The binder covers a largely helical surface of ribosomal protein S18 acetylase RimI from Pseudomonas asturiensis, where exposed leucines lie among polar side chains, bordered by loops and a strand. All structures and outcomes here come from computational predictions of the interface, not from measurements.

Target sequence: MLLQSASGMSFDTVVPRERYPLTRSAITSTRAVRNPTPPMNRQRHPHVLALAHSIEGCPMNAVIHYSDQHHRSAVVALWKTVFNDSAPHNRPDLSIDMKLAVADQLFFVAIADGHVAGTVLAGYDGHRGWLYSVAVDPQYRGQGLGTLLVLHAEQALVDRGCIKINLQIRTSNEGVQAFYESLGYFQEPLISMGKRIAFMSTPNT

Starting binder, a three-helix minibinder of 68 residues: SAAEDERIRQKFARMFRRILRLLAREYRRAKRAGGANAEKQRSLRKMYRYHLALYREVLAGNAKALLE

Computed backbone of the complex, before any changes:
Amino acid sequence: MLLQSASGMSFDTVVPRERYPLTRSAITSTRAVRNPTPPMNRQRHPHVLALAHSIEGCPMNAVIHYSDQHHRSAVVALWKTVFNDSAPHNRPDLSIDMKLAVADQLFFVAIADGHVAGTVLAGYDGHRGWLYSVAVDPQYRGQGLGTLLVLHAEQALVDRGCIKINLQIRTSNEGVQAFYESLGYFQEPLISMGKRIAFMSTPNT
Amino acid sequence: SAAEDERIRQKFARMFRRILRLLAREYRRAKRAGGANAEKQRSLRKMYRYHLALYREVLAGNAKALLE
């Protein structure tokens, strides 16, 4: 049993960003995004073969709400890849269940080429917004998906009246820090304190 | 100080220009892909307008408020 009913807290955000999974993607995607080559109106580029292969419906990046019927297996696989079984993503099904139980609809996925290529979860406690479980599939880096995920979550929080968003980053994740700094986040002169008040159930031995 | 204020303004201005360029590109791609995704177009337009308003505040000299 996963106890992370406080999934709106930033615990997950710190863990999911280990090993710079988003930093290189965000930096590369920014470059790719600024590349004037991806002209929807210029279909004769070398990568036009991929566009023609996808028949005009792709390669369209989309950030949409998580659908438990359609996205669960892909999100579980993505989190195992990106987070290397770090808690709480060593129990991804429980983490998803706890987020869905909050029922705030602040759970988004990025779709690229018909596949779930990324996630962002957000929370709003009436005082601050929170981002966590931000992940981008390494195979889809270089396309701006991390930035799009964050921007969509930010807009959803703005729509709820949020004016400031917090997140946590492990101190060893310098590349993840640079990614968020490129989006206007900054380190605040605060001490971060946390307390575990319950344990996640281990399914078994 | 005026020099520090100008550095802050330039930092945010560069960030917003990058964000606005990304959103504009994604919007144009969504429109060219066909009109089946009106929700995506509406969402991208909304984000663009929001960031454009913040960008205008930065250019008007209000960037420091974004650090608080």
């Amino acid at each position: 049993m996963l106890l992370q009913s406080a999934s709106g807290m930033s615990f997950d955000t710190v863990v999911p960003r280990e090993r710079y999974p988003l930093t290189r993607s965000a930096i590369t995607s920014t470059r790719a995004v600024r590349n004037p080559t991806p002209p929807m109106n210029r279909q004769r580029h070398p990568h036009v073969l991929a566009l023609a292969h996808s028949i005009e419906g792709c390669p369209m990046n989309a950030v949409i709400h998580y659908s438990d019927q359609h996205h669960r297996s892909a999100v579980v696989a993505l989190w195992k890849t990106v987070f290397n079984d770090s808690a709480p993503h060593n129990r991804p099904d429980l983490s998803i269940d706890m987020k869905l139980a909050v029922a705030d609809q602040l759970f988004f996925v990025a779709i690229a080429d018909g596949h779930v290529a990324g996630t962002v979860l957000a929370g709003y406690d009436g005082h601050r917004g929170w981002l966590y479980s931000v992940a981008v599939d390494p195979q889809y880096r270089g396309q701006g998906l991390g930035t799009l995920l964050v921007l969509h979550a930010e807009q959803a929080l703005v729509d709820r009246g949020c004016i400031k968003i917090n997140l946590q980053i492990r101190t060893s994740n310098e590349g993840v820090q640079a990614f968020y700094e490129s989006l206007g986040y900054f380190q605040e002169p605060l001490i971060s304190m946390g307390k575990r008040i319950a344990f996640m159930s281990t399914p078994n031995t | 100080s005026a020099a520090e204020d100008e550095r802050i303004r330039q930092k945010f201005a560069r960030m917003f220009r990058r964000i606005l360029r990304l959103l504009a590109r994604e919007y144009r791609r969504a429109k060219r892909a066909g009109g089946a995704n009106a929700e995506k177009q509406r969402s991208l337009r909304k984000m663009y307008r929001y960031h454009l308003a913040l960008y205008r505040e930065v250019l008007a000299g209000n960037a420091k408020a974004l650090l608080e």

Each trial mutates the best design so far, called the reference, and is compared with it. The starting binder is the first reference.

Problem: Is Glu26 to Lys, in the binder's first helix, predicted to bind better or worse than the reference?

Solution: Far worse; predicted binding drops sharply. Glu26 rests against the target's Leu148, whereas the lysine variant has no reliable placement on the target. A positive charge may be unwelcome here, though no modelled contact shows why. The mutation is discarded.

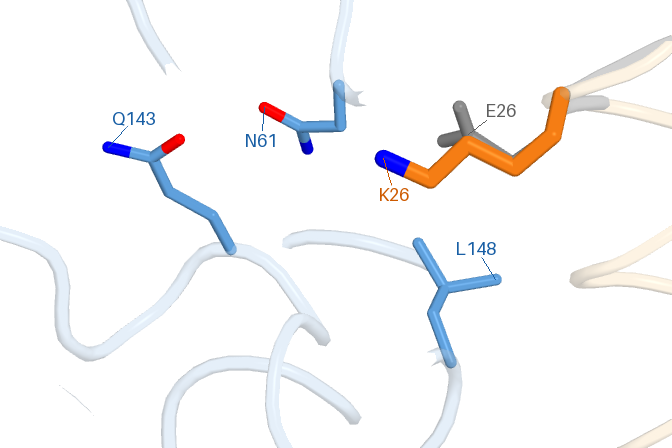
Glu26 to Lys is laid onto the earlier pose near target Asn61, Gln143 and Leu148, with the old side chain gray, the new one orange and target residues blue. The close-ups each come from a single predicted structure, whose polar contacts are dashed; only those that persist from model to model count as bonds in the text.

Problem: Does Arg29 to Lys, also in the first helix, gain affinity in the model?

Solution: No, predicted affinity is about the same. Arg29 only grazes the target's Asn61, and lysine keeps the charge but finds no lasting partner. The binder shifts, and its Met47 loses touch with target His152, at little apparent cost. The reference stands.

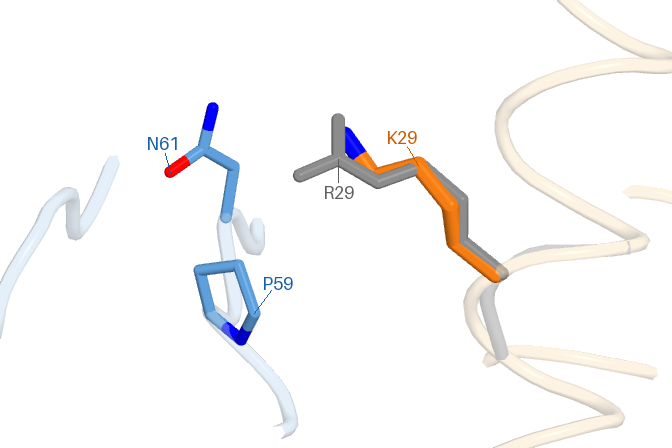
Arg29 to Lys is shown near target Pro59 and Asn61, with the old binder laid onto the new pose.

Problem: Do Arg29 to Gln and Arg32 to Asn together tend to improve or spoil predicted binding?

Solution: They seem to do neither. In a shifted pose, Gln29 gives up the faint contact with target Asn61, while Asn32 brushes target Pro36, where arginine had no steady partner. Neither positive charge on this part of the first helix appears essential. The pair is not kept.

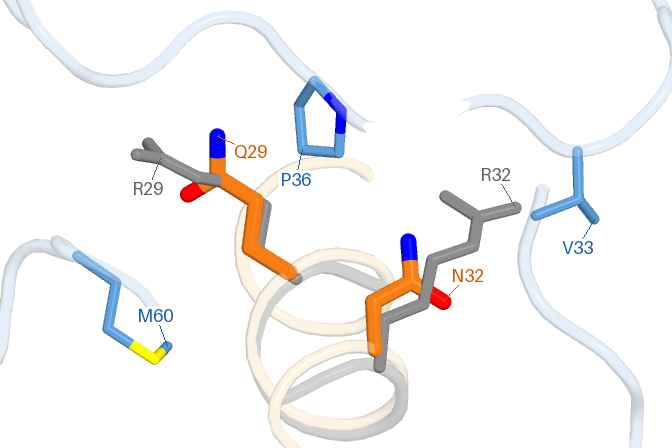
Arg29 to Gln and Arg32 to Asn appear near target Val33, Pro36 and Met60, with the old binder laid onto the new pose.

Problem: Would a variant with Arg18 to Leu, in the first helix, be expected to bind better or worse?

Solution: Worse; predicted binding drops. Arg18 hydrogen-bonds to the backbone of target Ser182. Leucine's shorter, nonpolar side chain cannot do this and holds no steady contact, and the binder adopts a different pose. That bond plausibly helps position the helix, and Arg18 stays.

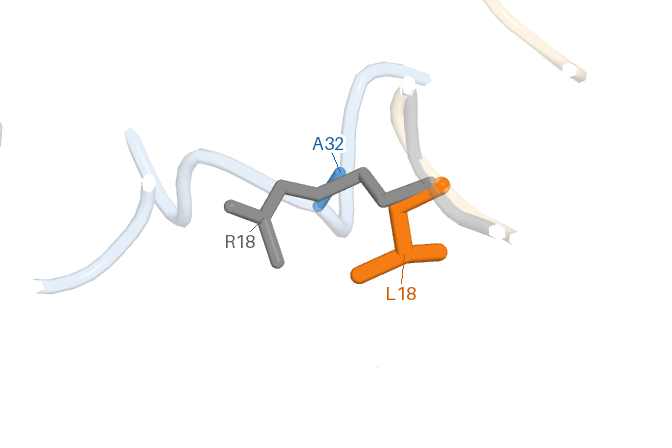
Arg18 to Leu is shown near target Ala32, with the old binder laid onto the new pose.

Problem: Do Ala65 to Trp and Leu67 to Met, in the third helix, raise predicted affinity?

Solution: Yes, it improves. Like the alanine before it, Trp65 has no consistent target contact, and Met67 lies against target Phe186 just as leucine does. Flexible methionine may fit the aromatic ring better, but the pose shifts and the contacts cannot assign the gain to either mutation. Both enter the new reference.

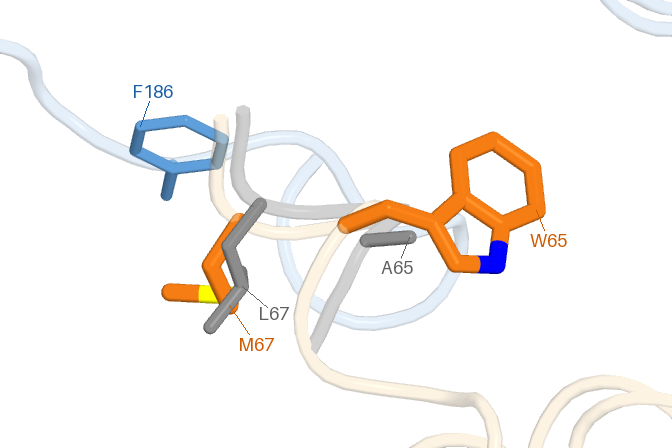
Ala65 to Trp and Leu67 to Met appear with target Phe186, the old binder laid onto the new pose.

Problem: Does Met15 to Gln, in the first helix, tend to help or harm binding in the model?

Solution: It harms predicted binding severely. Met15 makes a hydrophobic contact with target Leu183, and with glutamine the model finds no trustworthy pose. An amide at the end of a long side chain may sit poorly against that leucine. Met15 is retained.

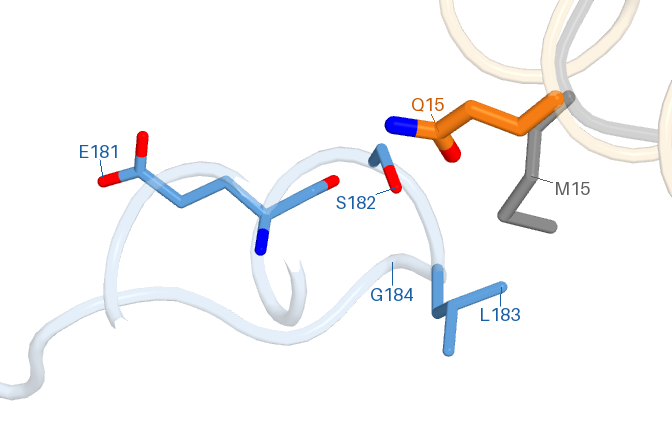
Met15 to Gln is laid onto the earlier pose beside target Glu181, Ser182, Leu183 and Gly184.

Problem: With Glu68 to Met at its C-terminus, is the binder predicted to hold the target better or worse?

Solution: Neither; it is about the same. Residue 68 hydrogen-bonds to target Lys164 through its own backbone, and the bond survives both the mutation and a shift in pose. This probably explains why the side chain matters little. The reference is unchanged.

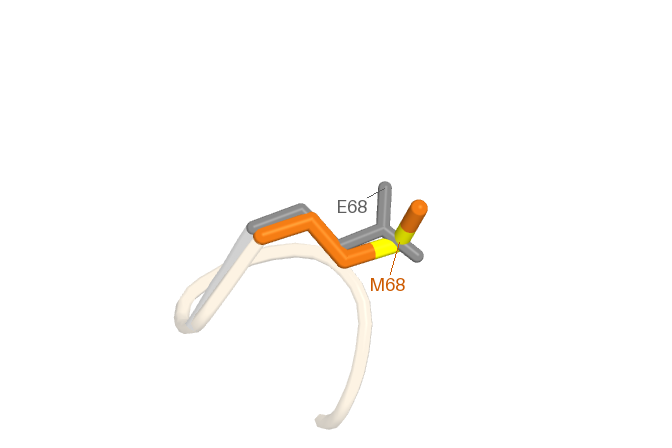
Glu68 to Met is shown with the old binder laid onto the new pose and no target residue close enough to draw.

Problem: Are Leu44 to Lys and Arg49 to Lys, in the second helix, a route to higher predicted affinity?

Solution: No, they reduce it greatly. Leu44 only skims the target's Leu22 and Arg49 has no stable partner, yet the variant cannot be docked with confidence. Such sparse contacts do not explain the loss. Charging a hydrophobic position might disturb the binder's own packing, but neither mutation is tested alone. Both are dropped.

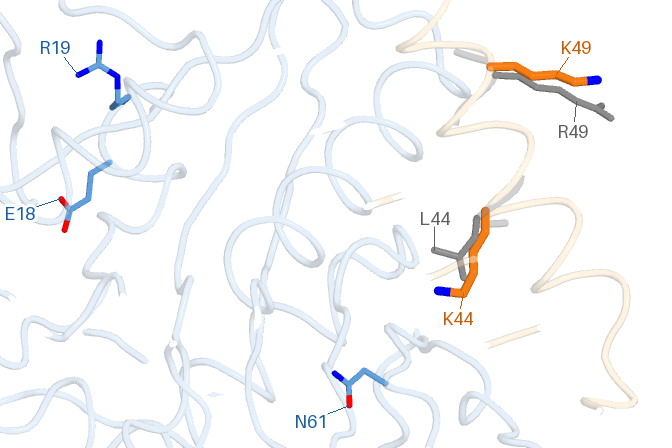
Leu44 to Lys and Arg49 to Lys are shown with target Glu18, Arg19 and Asn61.

Problem: What do Met15 to Thr and Tyr27 to Ile, both in the first helix, do to predicted binding?

Solution: They seem neither to improve nor to spoil it. The pose is different, but Thr15 still meets target Leu183, while Ile27 loses the tyrosine's contact with target Leu22. Threonine's methyl group may supply a nonpolar surface that glutamine does not, though the second mutation clouds the comparison. The reference stands.

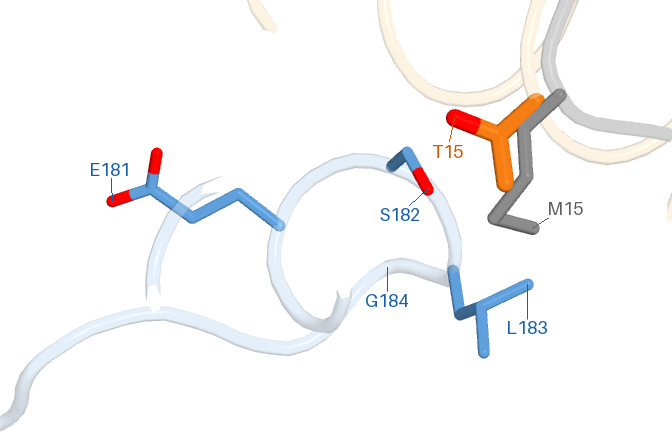
Met15 to Thr is shown beside target Glu181, Ser182, Leu183 and Gly184.

Problem: Should His51 to Arg, in the second helix, bind better or worse according to the model?

Solution: Better; predicted binding improves. His51 simply leans on target Leu151. With a shift in pose, arginine keeps that packing, hydrogen-bonds to the backbone of Leu151 and to target Gln155, and forms a salt bridge with target Glu154. Its long stem and charged tip seem well matched to a leucine ringed by polar groups. Arg51 joins the reference.

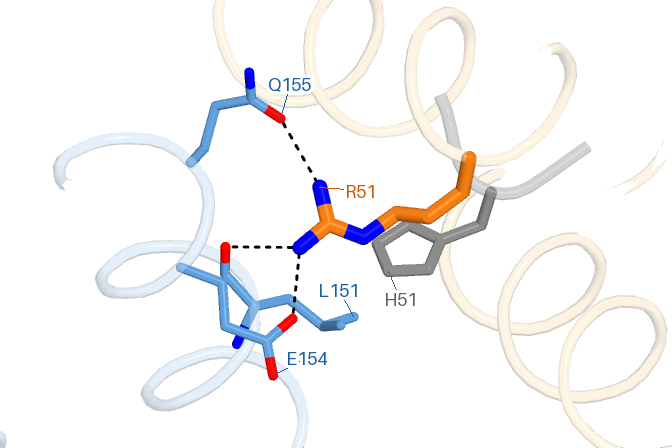
His51 to Arg is shown with target Leu151, Glu154 and Gln155.

Problem: Is affinity expected to rise with Arg45 to Asn in the second helix and Leu66 to Val in the third?

Solution: No, predicted affinity falls. Light touches from Arg45 to target Met9 and from Leu66 to target Phe186 disappear, and the binder sits differently. These contacts seem too slight to explain the result. Both replacements favor helices less, which may contribute, but their effects cannot be separated. Neither is kept.

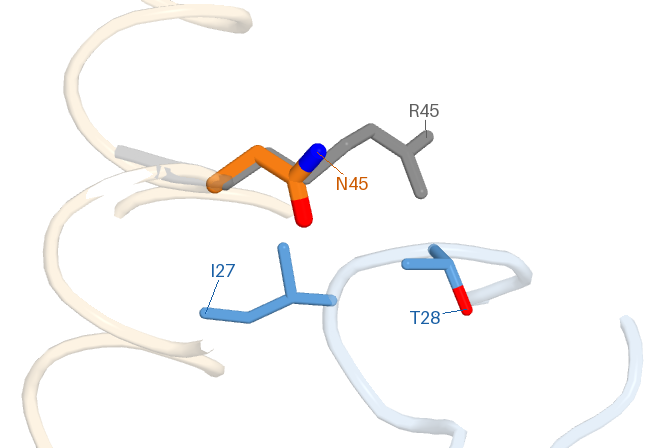
Arg45 to Asn appears near target Ile27 and Thr28, with the old binder laid onto the new pose.

Problem: Do Arg29 to Ile in the first helix and Glu57 to Gln in the second improve or spoil modelled binding?

Solution: Apparently neither. As the pose shifts, Ile29 trades a glancing contact with target Asn61 for packing against target Pro59. Position 57 has no steady partner either way. Having now accepted charged, polar and hydrophobic residues, position 29 looks permissive. The reference stays.

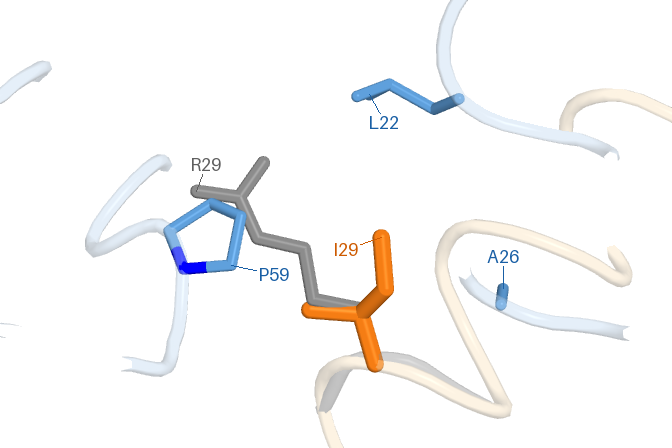
Arg29 to Ile appears near target Leu22, Ala26 and Pro59, with the old binder laid onto the new pose.

Problem: Is Ala36 to Ser, in the loop after the first helix, a better or worse prospect for binding?

Solution: Neither; predicted binding is about the same. The pose shifts, but neither side chain engages the target consistently, so the added hydroxyl seems to have nothing to offer. Ala36 remains.

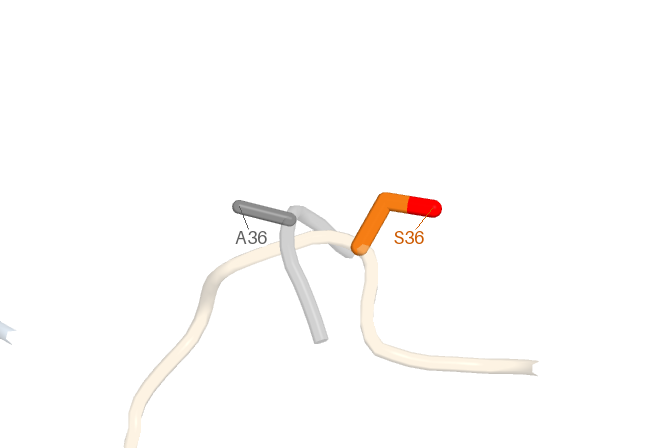
Ala36 to Ser is shown with no target residue near enough to draw.

Problem: Does Ala33 to Leu, late in the first helix, bring a predicted gain in affinity?

Solution: No, it is essentially unchanged. Ala33 has no steady contact in the current reference, while leucine reaches target Met60 in a shifted pose. The pairing is chemically reasonable, but a contact on this flanking loop may add too little to matter. It is not carried forward.

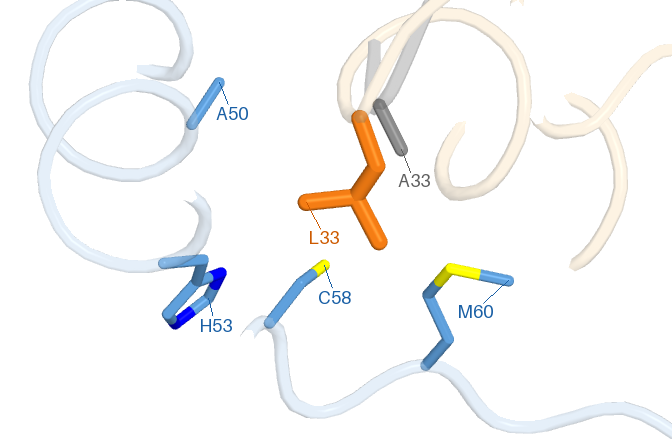
Ala33 to Leu appears near target Ala50, His53, Cys58 and Met60, with the old binder laid onto the new pose.

Problem: Does Lys40 to Trp, early in the second helix, tend to strengthen or weaken predicted binding?

Solution: It tends to strengthen it. Lys40 lies against target Asn61 and Ala62 and hydrogen-bonds to the backbone of Asn61. Tryptophan preserves that bond and packs against Ala62 and Val63 on the target's strand. The pose shifts, and binder Ser43 gains a hydrogen bond to target His152. A broad ring that can also donate a hydrogen bond likely suits this spot. Trp40 enters the reference.

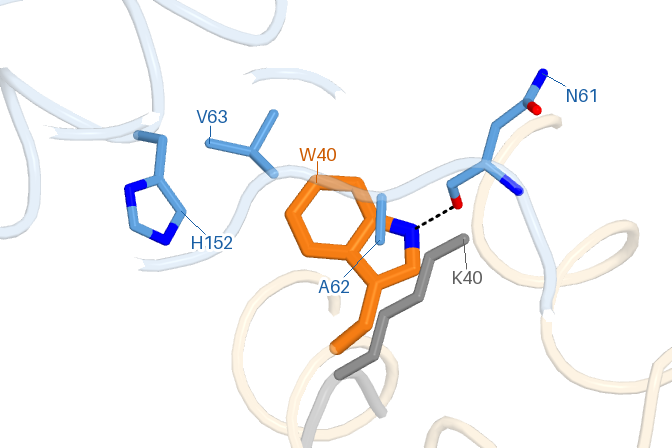
Lys40 to Trp is shown with target Asn61, Ala62, Val63 and His152.

Problem: Is Leu23 to Ile, in the first helix, computed to bind better or worse?

Solution: Neither; the prediction is about level. Both side chains rest on target Leu151, although the pose shifts. Hydrophobic bulk appears to count for more here than the position of the branch. Leu23 stays.

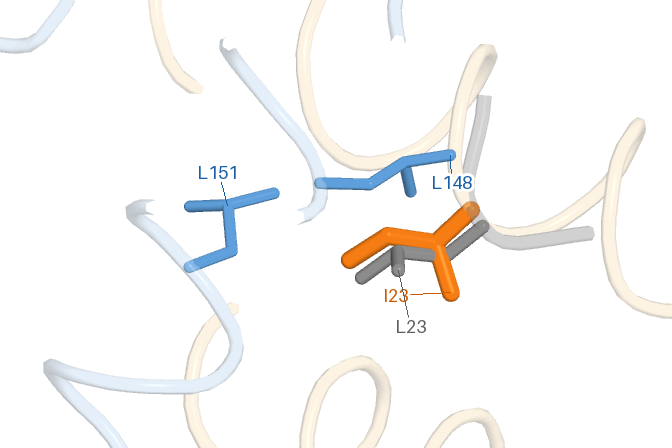
Leu23 to Ile is shown with target Leu148 and Leu151.

Problem: Does Glu26 to Phe, in the first helix, increase predicted affinity?

Solution: No, it stays about the same. Phenylalanine keeps the contact with target Leu148 and extends to target Gly144 and Leu145. In the shifted pose, binder Trp40 also reaches Leu148, but binder Leu22 leaves it and Ser43 loses its bond to target His152. The gains and losses may cancel. Position 26 evidently needs no negative charge, despite tolerating lysine so poorly. The reference is unchanged.

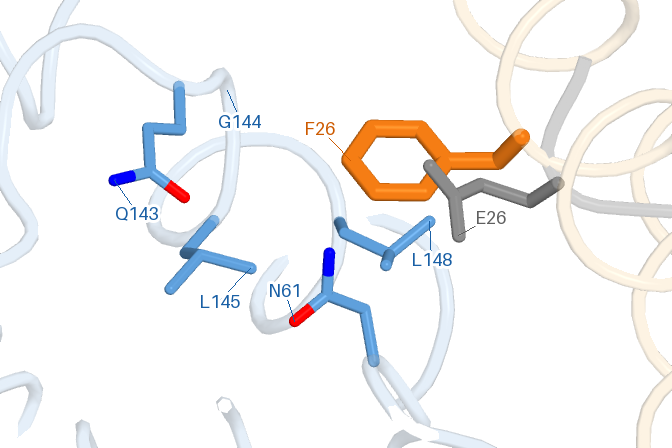
Glu26 to Phe is shown with target Asn61, Gln143, Gly144, Leu145 and Leu148.

The best design overall carries Lys40 to Trp, His51 to Arg, Ala65 to Trp and Leu67 to Met. It is predicted to bind far better than the starting binder, with a confidently modelled interface.

Final sequence: SAAEDERIRQKFARMFRRILRLLAREYRRAKRAGGANAEWQRSLRKMYRYRLALYREVLAGNAKWLME

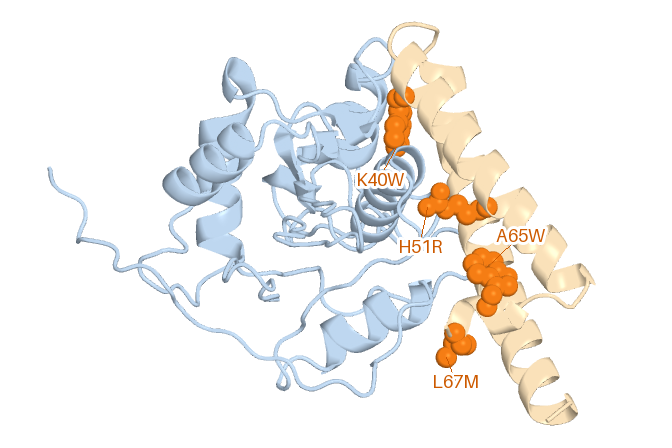
The final complex is shown with the target pale blue, the binder pale orange and the side chains that differ from the start as orange spheres.

For this target, the predictions favor a hydrophobic center with well-placed polar contacts around it. Binder Ile19, Leu22, Leu23 and Met47 cover the patch formed by target Thr147, Leu148 and Leu151, while Met15 meets target Leu183 and Tyr50 meets target Val158. At the rim, the models favor arginine at binder position 18 for the backbone of target Ser182, and at 51 for target Leu151, Glu154 and Gln155. Binder Lys46, never varied, pairs with target Asp159.

At position 40, they favor a large aromatic hydrogen-bond donor against target Asn61, Ala62 and Val63. Trp65 and Met67 are favored as a pair, with methionine against target Phe186. Binder positions 29, 33, 36 and 68 look tolerant, and added packing alone does not guarantee a predicted gain.

The predictions argue against lysine at binder position 26, glutamine at 15 and leucine at 18, and against the combinations of Lys44 with Lys49 and Asn45 with Val66.